Researcher: A methionine on a helix marks this site, with a loop and a couple of arginines nearby. The target is a bacterial thioredoxin family protein: MQFIVYTKKGDAMTMAIVGQIRSLLSGKGLTAQVQLVDDPNLLAMNGIESTPTVVLDGMPICQGYIPSRTELERAVDRQIKALASRDHDKEESSSLYGQNRRR

The starting design is a 94-residue minibinder: SDDTGTATYTLRLSGTDDGVYNGATTITIGDTTYVLYVEIDLDEDNEVYFQLIDESDEEYEPVDNIDDFTLIITFDAEPDISDEELDATVTVTN

This is the structural model for those sequences.
Amino acid sequence: MQFIVYTKKGDAMTMAIVGQIRSLLSGKGLTAQVQLVDDPNLLAMNGIESTPTVVLDGMPICQGYIPSRTELERAVDRQIKALASRDHDKEESSSLYGQNRRR
Amino acid sequence: SDDTGTATYTLRLSGTDDGVYNGATTITIGDTTYVLYVEIDLDEDNEVYFQLIDESDEEYEPVDNIDDFTLIITFDAEPDISDEELDATVTVTN
């Protein structure tokens, strides 16, 4: 699970967003990568017209504002469920071919 | 003891559809500068949530143990749930 925060350098809104993400992840006992992107060229290449913009695993959560705690939690919970389903399916597939078979 | 340090800051809060307003600003408590995040729910008896992040922290971890400060949020005008933004004054005393 990876957050990308598109921002401008030295922005208090960015620090607040990252702080909220870290608090939520800690409360859920989760870890995730949090990547900050402040290069104007990268913002333009990704079509970012407003800052801050928060993206979770390729899905925009908010654009041009700080998400509320509820908005952030809903996005994380939705992604946790998606990842849990994917990992479960992947383990089932692996058991057919994989780590338990040497031939 | 000496008079406590009292400082005021402006804080603009942006609204959502649910009467929740949030915003962030920088404040100083003692000799340390923090980013203050505030979230207020006007529909829930003006429930206030806040979070402090040491501005020098490279990891942006929220601080969970600051002693001896008072935070007062005062609206410049009576808040209205229909407003898109609210302007507030943050008063910090330690």

How do they meet?

Modeller: The structures and changes in binding described here all come from calculation, with nothing measured. The binder's strands and a loop cover the target helix carrying that methionine, Met15, along with Ala12, Gln20 and Arg22. The strands also reach the target's Ile66 loop and Arg69 just beyond it.

Researcher: What happens with binder Gln51 to His, in the fourth strand?

Modeller: Computed binding is essentially unchanged. The glutamine hydrogen-bonds to the backbone of target Gln20, whereas histidine rests against Gly19 and Gln20. The ring's packing may offset the lost bond. The baseline, our best design so far, remains the starting one.

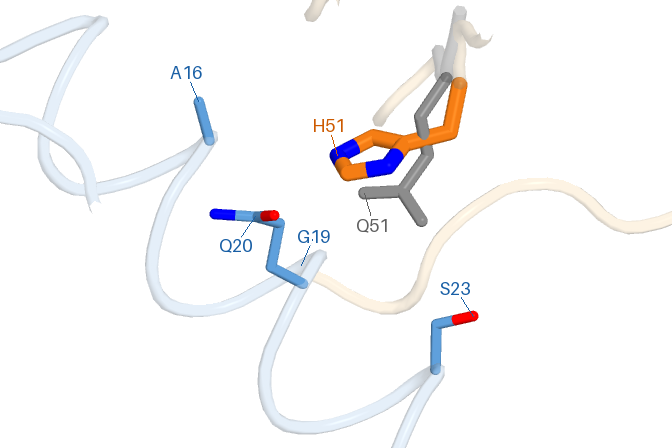
Gln51 to His near target Gly19 and Gln20, with the old side chain gray, the new one orange and target residues blue. In every panel, a dashed line is a polar contact in that particular model; some don't hold up in repeat predictions, and the text doesn't count them.

Researcher: And Glu39 to Asp with Tyr49 to Thr, in the third and fourth strands?

Modeller: This mutant underperforms in silico and is dropped. Glu39 contacts target Ser68 and holds Arg69 through a salt bridge and a backbone hydrogen bond, while Tyr49 lies against that arginine. Neither replacement keeps a stable contact. Aspartate preserves the charge, but both new side chains are probably too short.

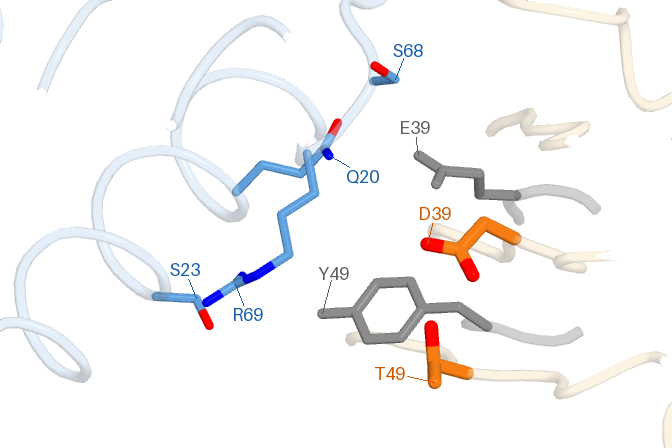
Glu39 to Asp and Tyr49 to Thr, with target Ser68 and Arg69.

Researcher: What about Ala24 to Met in the second strand, with Val35 to Ile and Glu39 to Trp in the third?

Modeller: It scores far below the baseline, with no reliable bound arrangement. Originally Ala24 grazes target Ala12, Met13, Ala16 and Ile66, Val35 meets Ala12 and Met15, and Glu39 pairs with Arg69. All the replacements add bulk, so crowding is plausible, but none can be singled out.

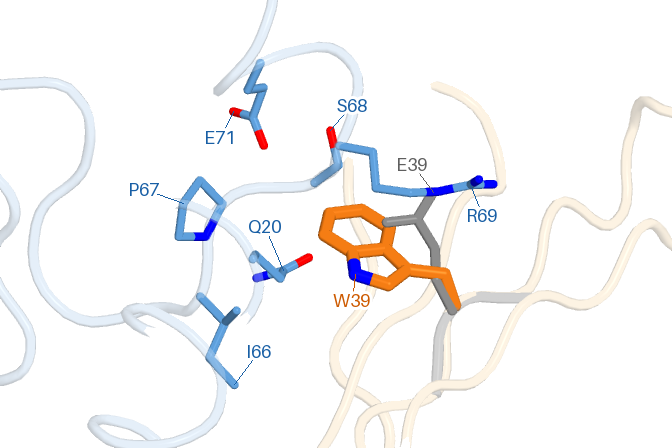
Glu39 to Trp laid onto the earlier design's pose, near target Ser68 and Arg69.

Researcher: How does Glu61 to Leu fare, in the binder's loop?

Modeller: It scores level with the baseline and is not kept. Leucine still leans on target Arg22 but cannot form the glutamate's salt bridge. That bridge seems dispensable, perhaps because binder Glu59 also pairs with Arg22.

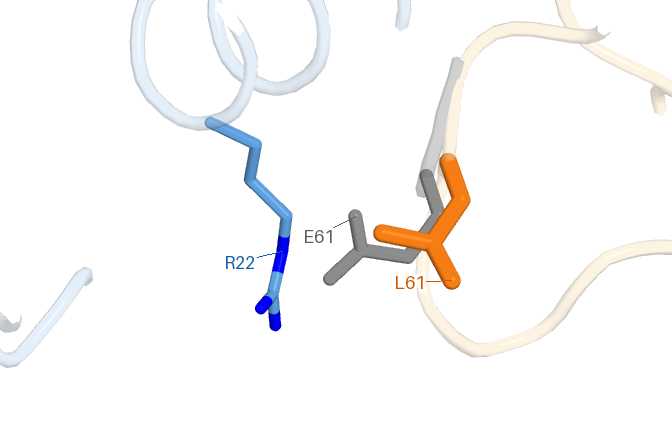
Glu61 to Leu beside target Arg22.

Researcher: Suppose binder Leu36 goes to Val in the third strand, and Ile53 to Thr in the fourth.

Modeller: Predicted affinity hardly moves, so the baseline stays. Position 36 has no lasting target contact either way. Ile53 sits against target Met15, while the smaller, polar threonine only brushes Met15 and Gly19. New contacts elsewhere, including a salt bridge from binder Asp17 to target Arg74, may compensate.

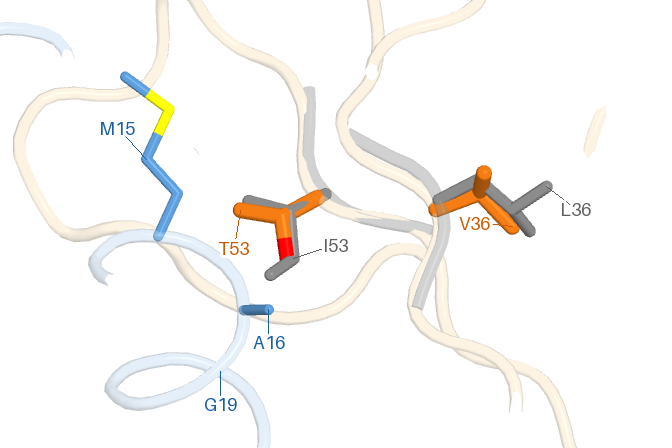
Ile53 to Thr and Leu36 to Val, with target Met15, Ala16 and Gly19.

Researcher: What does Ala24 to Val do alone?

Modeller: It is predicted to strengthen binding, and becomes the baseline. Where alanine only skims the surface, valine settles against target Ala12, Met13 and Ile66. Its extra methyl groups appear to fill a small hydrophobic hollow. Binder Asn22, already hydrogen-bonded to the backbone of target Ile66, also gains a bond to that of Pro67.

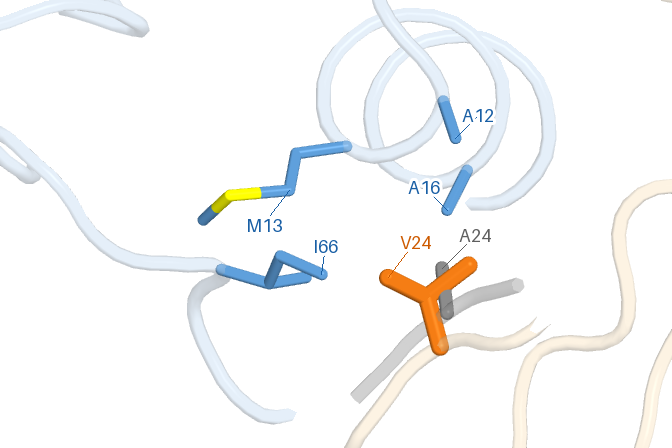
Ala24 to Val among target Ala12, Met13, Ala16 and Ile66.

Researcher: From there, what of Val24 to Thr, Gln51 to Pro and, in the fifth strand, Ile73 to Thr?

Modeller: Computed binding goes down sharply, and the complex cannot be modelled with confidence. Threonine puts a hydroxyl where Val24 meets nonpolar target residues. Proline cannot supply Gln51's hydrogen bond to target Gln20 and tends to disrupt strands. Ile73 has no regular target contact but might support the fold. Any of these could contribute.

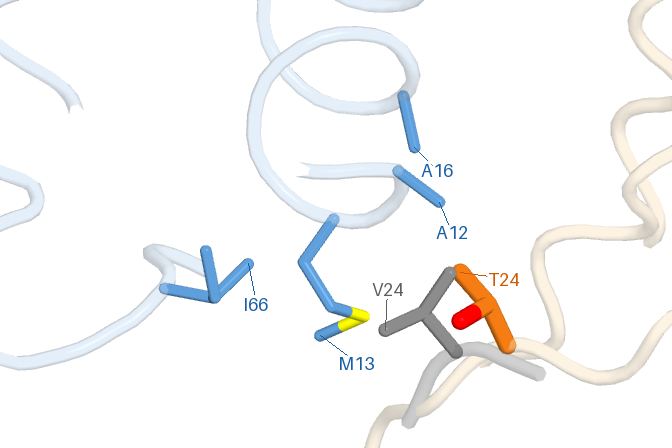
Val24 to Thr, with target Ala12, Met13 and Ile66.

Researcher: And Val35 to Trp with Gln51 to Arg?

Modeller: The pair is expected to reduce affinity greatly. Tryptophan touches target Ala12 and Met15 as valine does, and arginine lies along Gly19 and Gln20 without the glutamine's hydrogen bond. Binder Thr16 and Asp17 pick up target Tyr65, but Val24 and Tyr37 lose Ile66, and Asn22 loses Pro67. The added bulk may shift the binder out of its close fit.

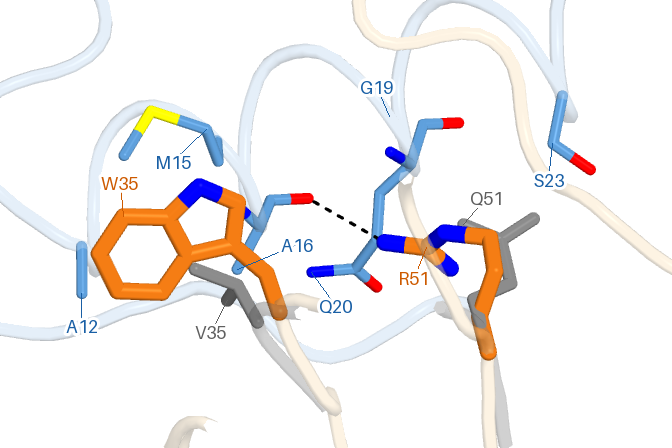
Gln51 to Arg and Val35 to Trp, with target Ala12, Met15, Gly19 and Gln20.

Researcher: How about Val24 to Arg, Tyr49 to Ser and Glu61 to His?

Modeller: That mutant underperforms badly in silico, leaving no trustworthy pose to inspect. It puts a long, charged side chain at valine's hydrophobic spot, removes the ring against target Arg69, and removes an acid beside Arg22. Burying arginine would be costly, though the replacements cannot be separated here.

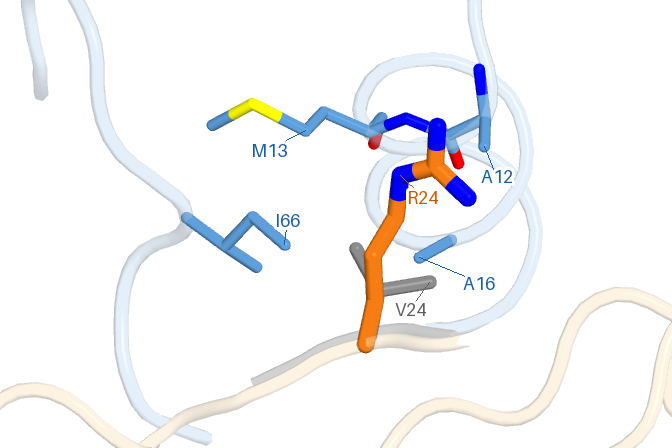
Val24 to Arg laid onto the earlier design's pose, with target Ala12, Met13 and Ile66.

Researcher: What is the result of binder Asn22 to Arg, in the second strand?

Modeller: It scores well below the baseline, a large drop. Asparagine hydrogen-bonds to the backbone of target Ile66 and Pro67. Arginine keeps the Ile66 bond, stretches along the loop to Ser68 and forms a salt bridge with Glu71. However, binder Val24 loses Ile66, and Glu39 no longer presses against Arg69. The new bridge seems to come at the expense of the surrounding fit.

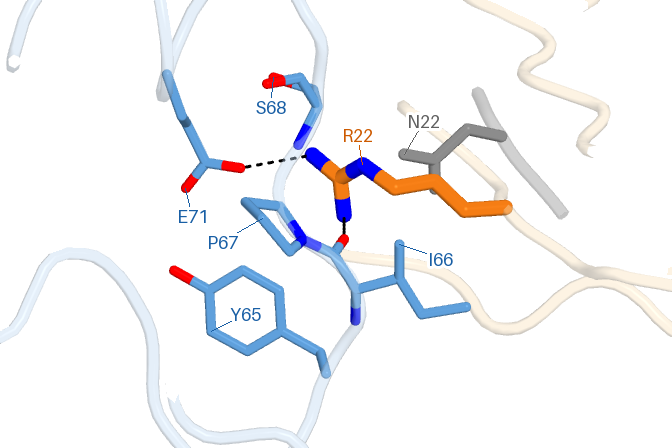
Asn22 to Arg, with target Ile66, Pro67, Ser68 and Glu71.

Researcher: And Val24 to Ile together with Tyr49 to Met?

Modeller: They are predicted to weaken binding severely, and no dependable complex emerges. Isoleucine adds a carbon where valine already meets target Ala12, Met13 and Ile66, and methionine replaces the ring beside Arg69. Both are hydrophobic, so shape may be the issue, but this mutant cannot show at which position.

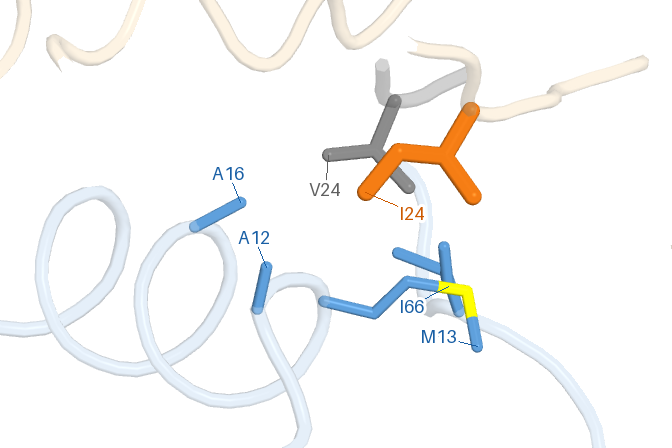
Val24 to Ile, with target Ala12, Met13, Ala16 and Ile66.

Researcher: What about Pro62 to Leu, in the binder's loop?

Modeller: Computed binding goes down. Proline rests on target Gly19, and leucine extends that contact to Ser23. Yet binder Glu61 lets go of Arg22 entirely, and Asp18 loses a salt bridge to target Arg74. Proline's rigidity probably helps hold the loop in place.

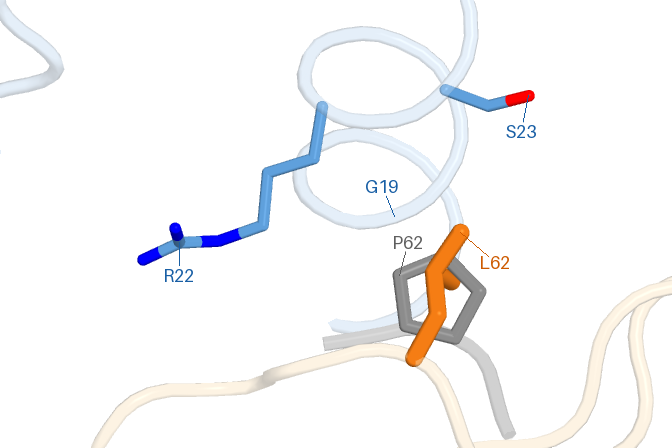
Pro62 to Leu near target Gly19, Arg22 and Ser23.

Researcher: Take Tyr37 to Trp in the third strand, with Tyr60 to Phe and Glu61 to Leu in the loop.

Modeller: In silico this falls far short of the baseline, and its placement is uncertain. Tyr37 normally spans target Ala16, Gln20 and Ile66, while Tyr60 covers target Met15, Val18 and Leu36. Since Glu61 to Leu beside Arg22 is neutral in the starting design, suspicion falls on the larger ring at 37 or the missing hydroxyl at 60.

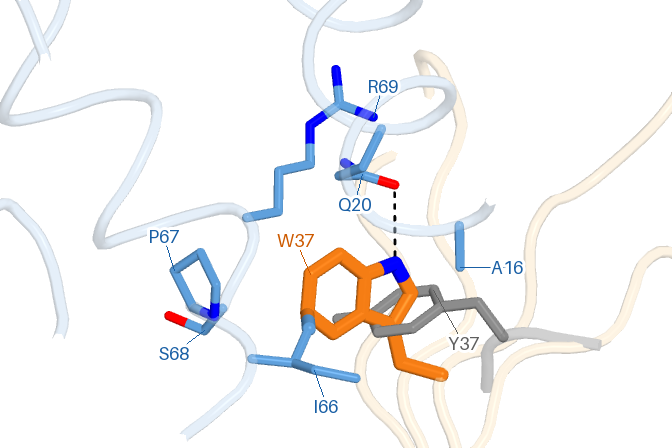
Tyr37 to Trp, with target Ala16, Gln20 and Ile66.

Researcher: What follows from Glu39 to Lys with Glu61 to Gln?

Modeller: A steep loss of affinity is expected, with no credible docking. Each glutamate pairs with a target arginine in the baseline. Glutamine removes the charge beside Arg22, which leucine suggests is tolerable. Lysine reverses the charge beside Arg69, making repulsion there the likelier cause.

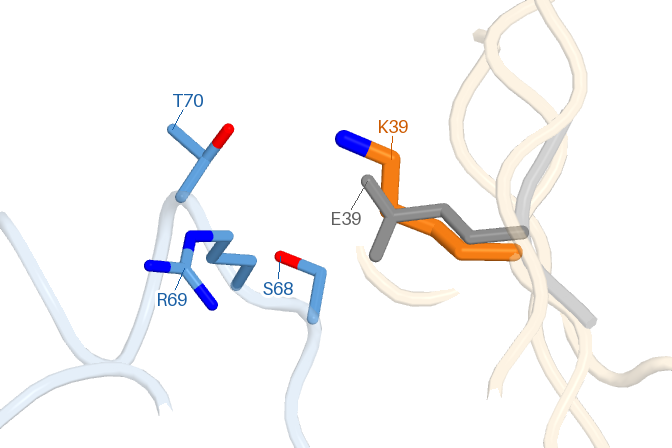
Glu39 to Lys near target Ser68, Arg69 and Thr70.

Researcher: And binder Thr16 to Val in the first strand, Thr26 to Glu in the second, and Ile53 to Val?

Modeller: This mutant outperforms the baseline in silico and replaces it. Threonine only grazes target Ser68 and Glu71, whereas Val16 makes firmer contact with Ser68. Glu26 just reaches Ala12, which Thr26 does not, and Val53 keeps the contact with Met15. The Asp18 bridge to target Arg74 and the Asn22 bond to Pro67 disappear, so the contacts do not clearly explain the gain.

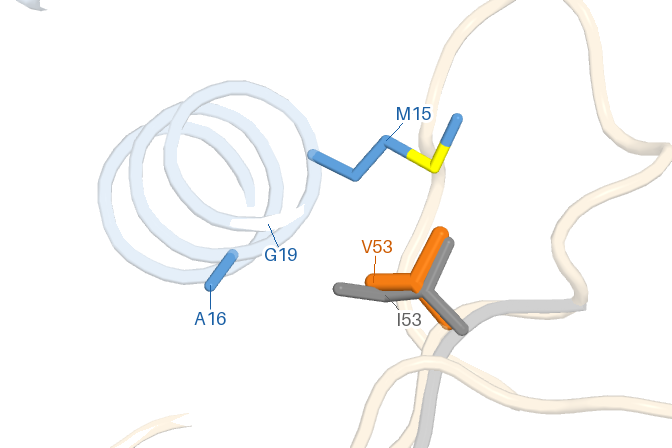
Ile53 to Val, with target Met15, Ala16 and Gly19.

Researcher: What about binder Val16 to His with Tyr49 to Met?

Modeller: Together they are expected to enhance affinity, and both enter the baseline. Beyond valine's contact with target Ser68, histidine reaches Tyr65 and Pro67 and hydrogen-bonds to Glu71 and the Ile66 backbone. Its ring suits this loop by offering both a flat face and polar nitrogens. Met49 keeps tyrosine's contact with Arg69 and adds Gln20. Binder Asn22 regains Pro67 and Gln51 bonds to the target's Ala16 backbone, although Glu39 loses its salt bridge. Methionine being acceptable here points toward Ile24 as the trouble in that earlier pairing.

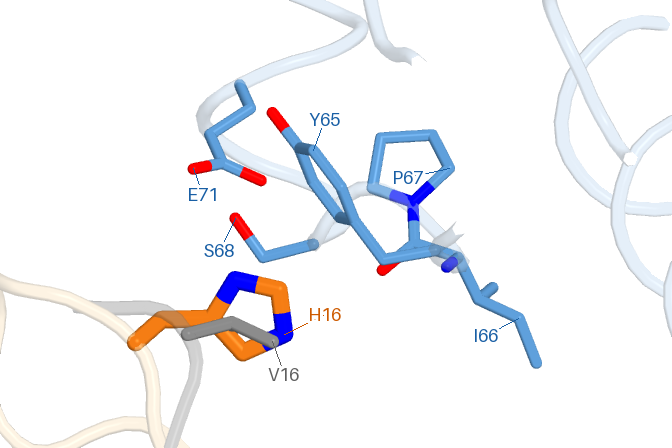
Val16 to His, with target Tyr65, Ile66, Pro67, Ser68 and Glu71.

Researcher: And binder His16 to Asp?

Modeller: It scores below the baseline, so histidine stays. Aspartate retains none of the ring's packing or hydrogen bonds, and binder Asn22 loses Pro67 again. It is shorter and may be repelled by target Glu71. This supports a contribution from His16 itself.

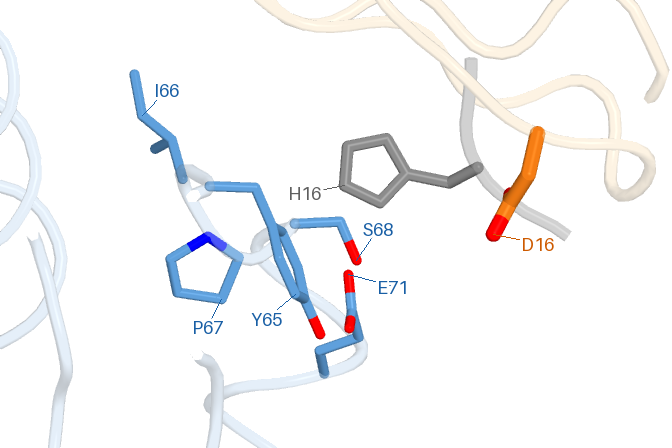
His16 to Asp, with target Tyr65, Ile66, Pro67, Ser68 and Glu71.

Researcher: Which design is best overall?

Modeller: The one carrying Thr16 to His, Ala24 to Val, Thr26 to Glu, Tyr49 to Met and Ile53 to Val. It scores far above the start, with a confidently predicted interface: SDDTGTATYTLRLSGHDDGVYNGVTEITIGDTTYVLYVEIDLDEDNEVMFQLVDESDEEYEPVDNIDDFTLIITFDAEPDISDEELDATVTVTN

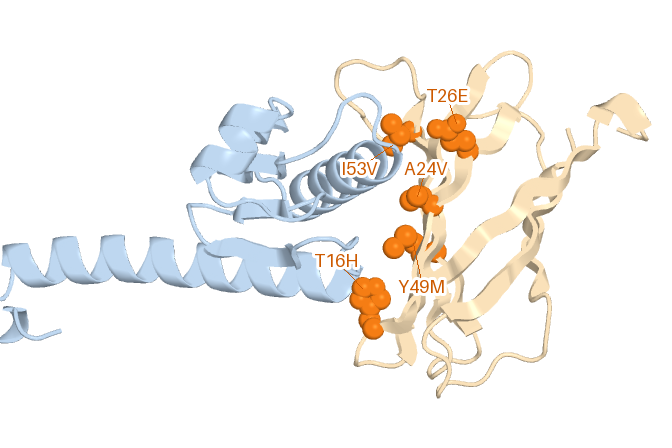
The final complex, with the target pale blue, the binder pale orange and side chains that differ from the start as orange spheres.

Researcher: So what does this target want from a binder?

Modeller: The predictions favor closely sized hydrophobic groups along the target helix: binder Val24 against Met13 and nearby Ile66, Val35, Val53 and Tyr60 around Met15, and Tyr37 across Ala16 and Gln20. At the target's Ile66 loop, they favor His16 and Asn22, which hydrogen-bond to the backbone. Near target Arg69, they favor the reach of Glu39 and a long or aromatic side chain at 49. Pro62 appears to steady the binder's loop, while 51 accepts histidine and 61 accepts leucine.

They argue against arginine at 22, aspartate at 16 and leucine at 62. Less certainly, since the evidence comes from combined replacements, avoid exceeding valine's size at 24, tryptophan at 35 or 37, and short or positive side chains facing Arg69. An added contact or salt bridge is no predicted advantage when it unsettles the fit around it.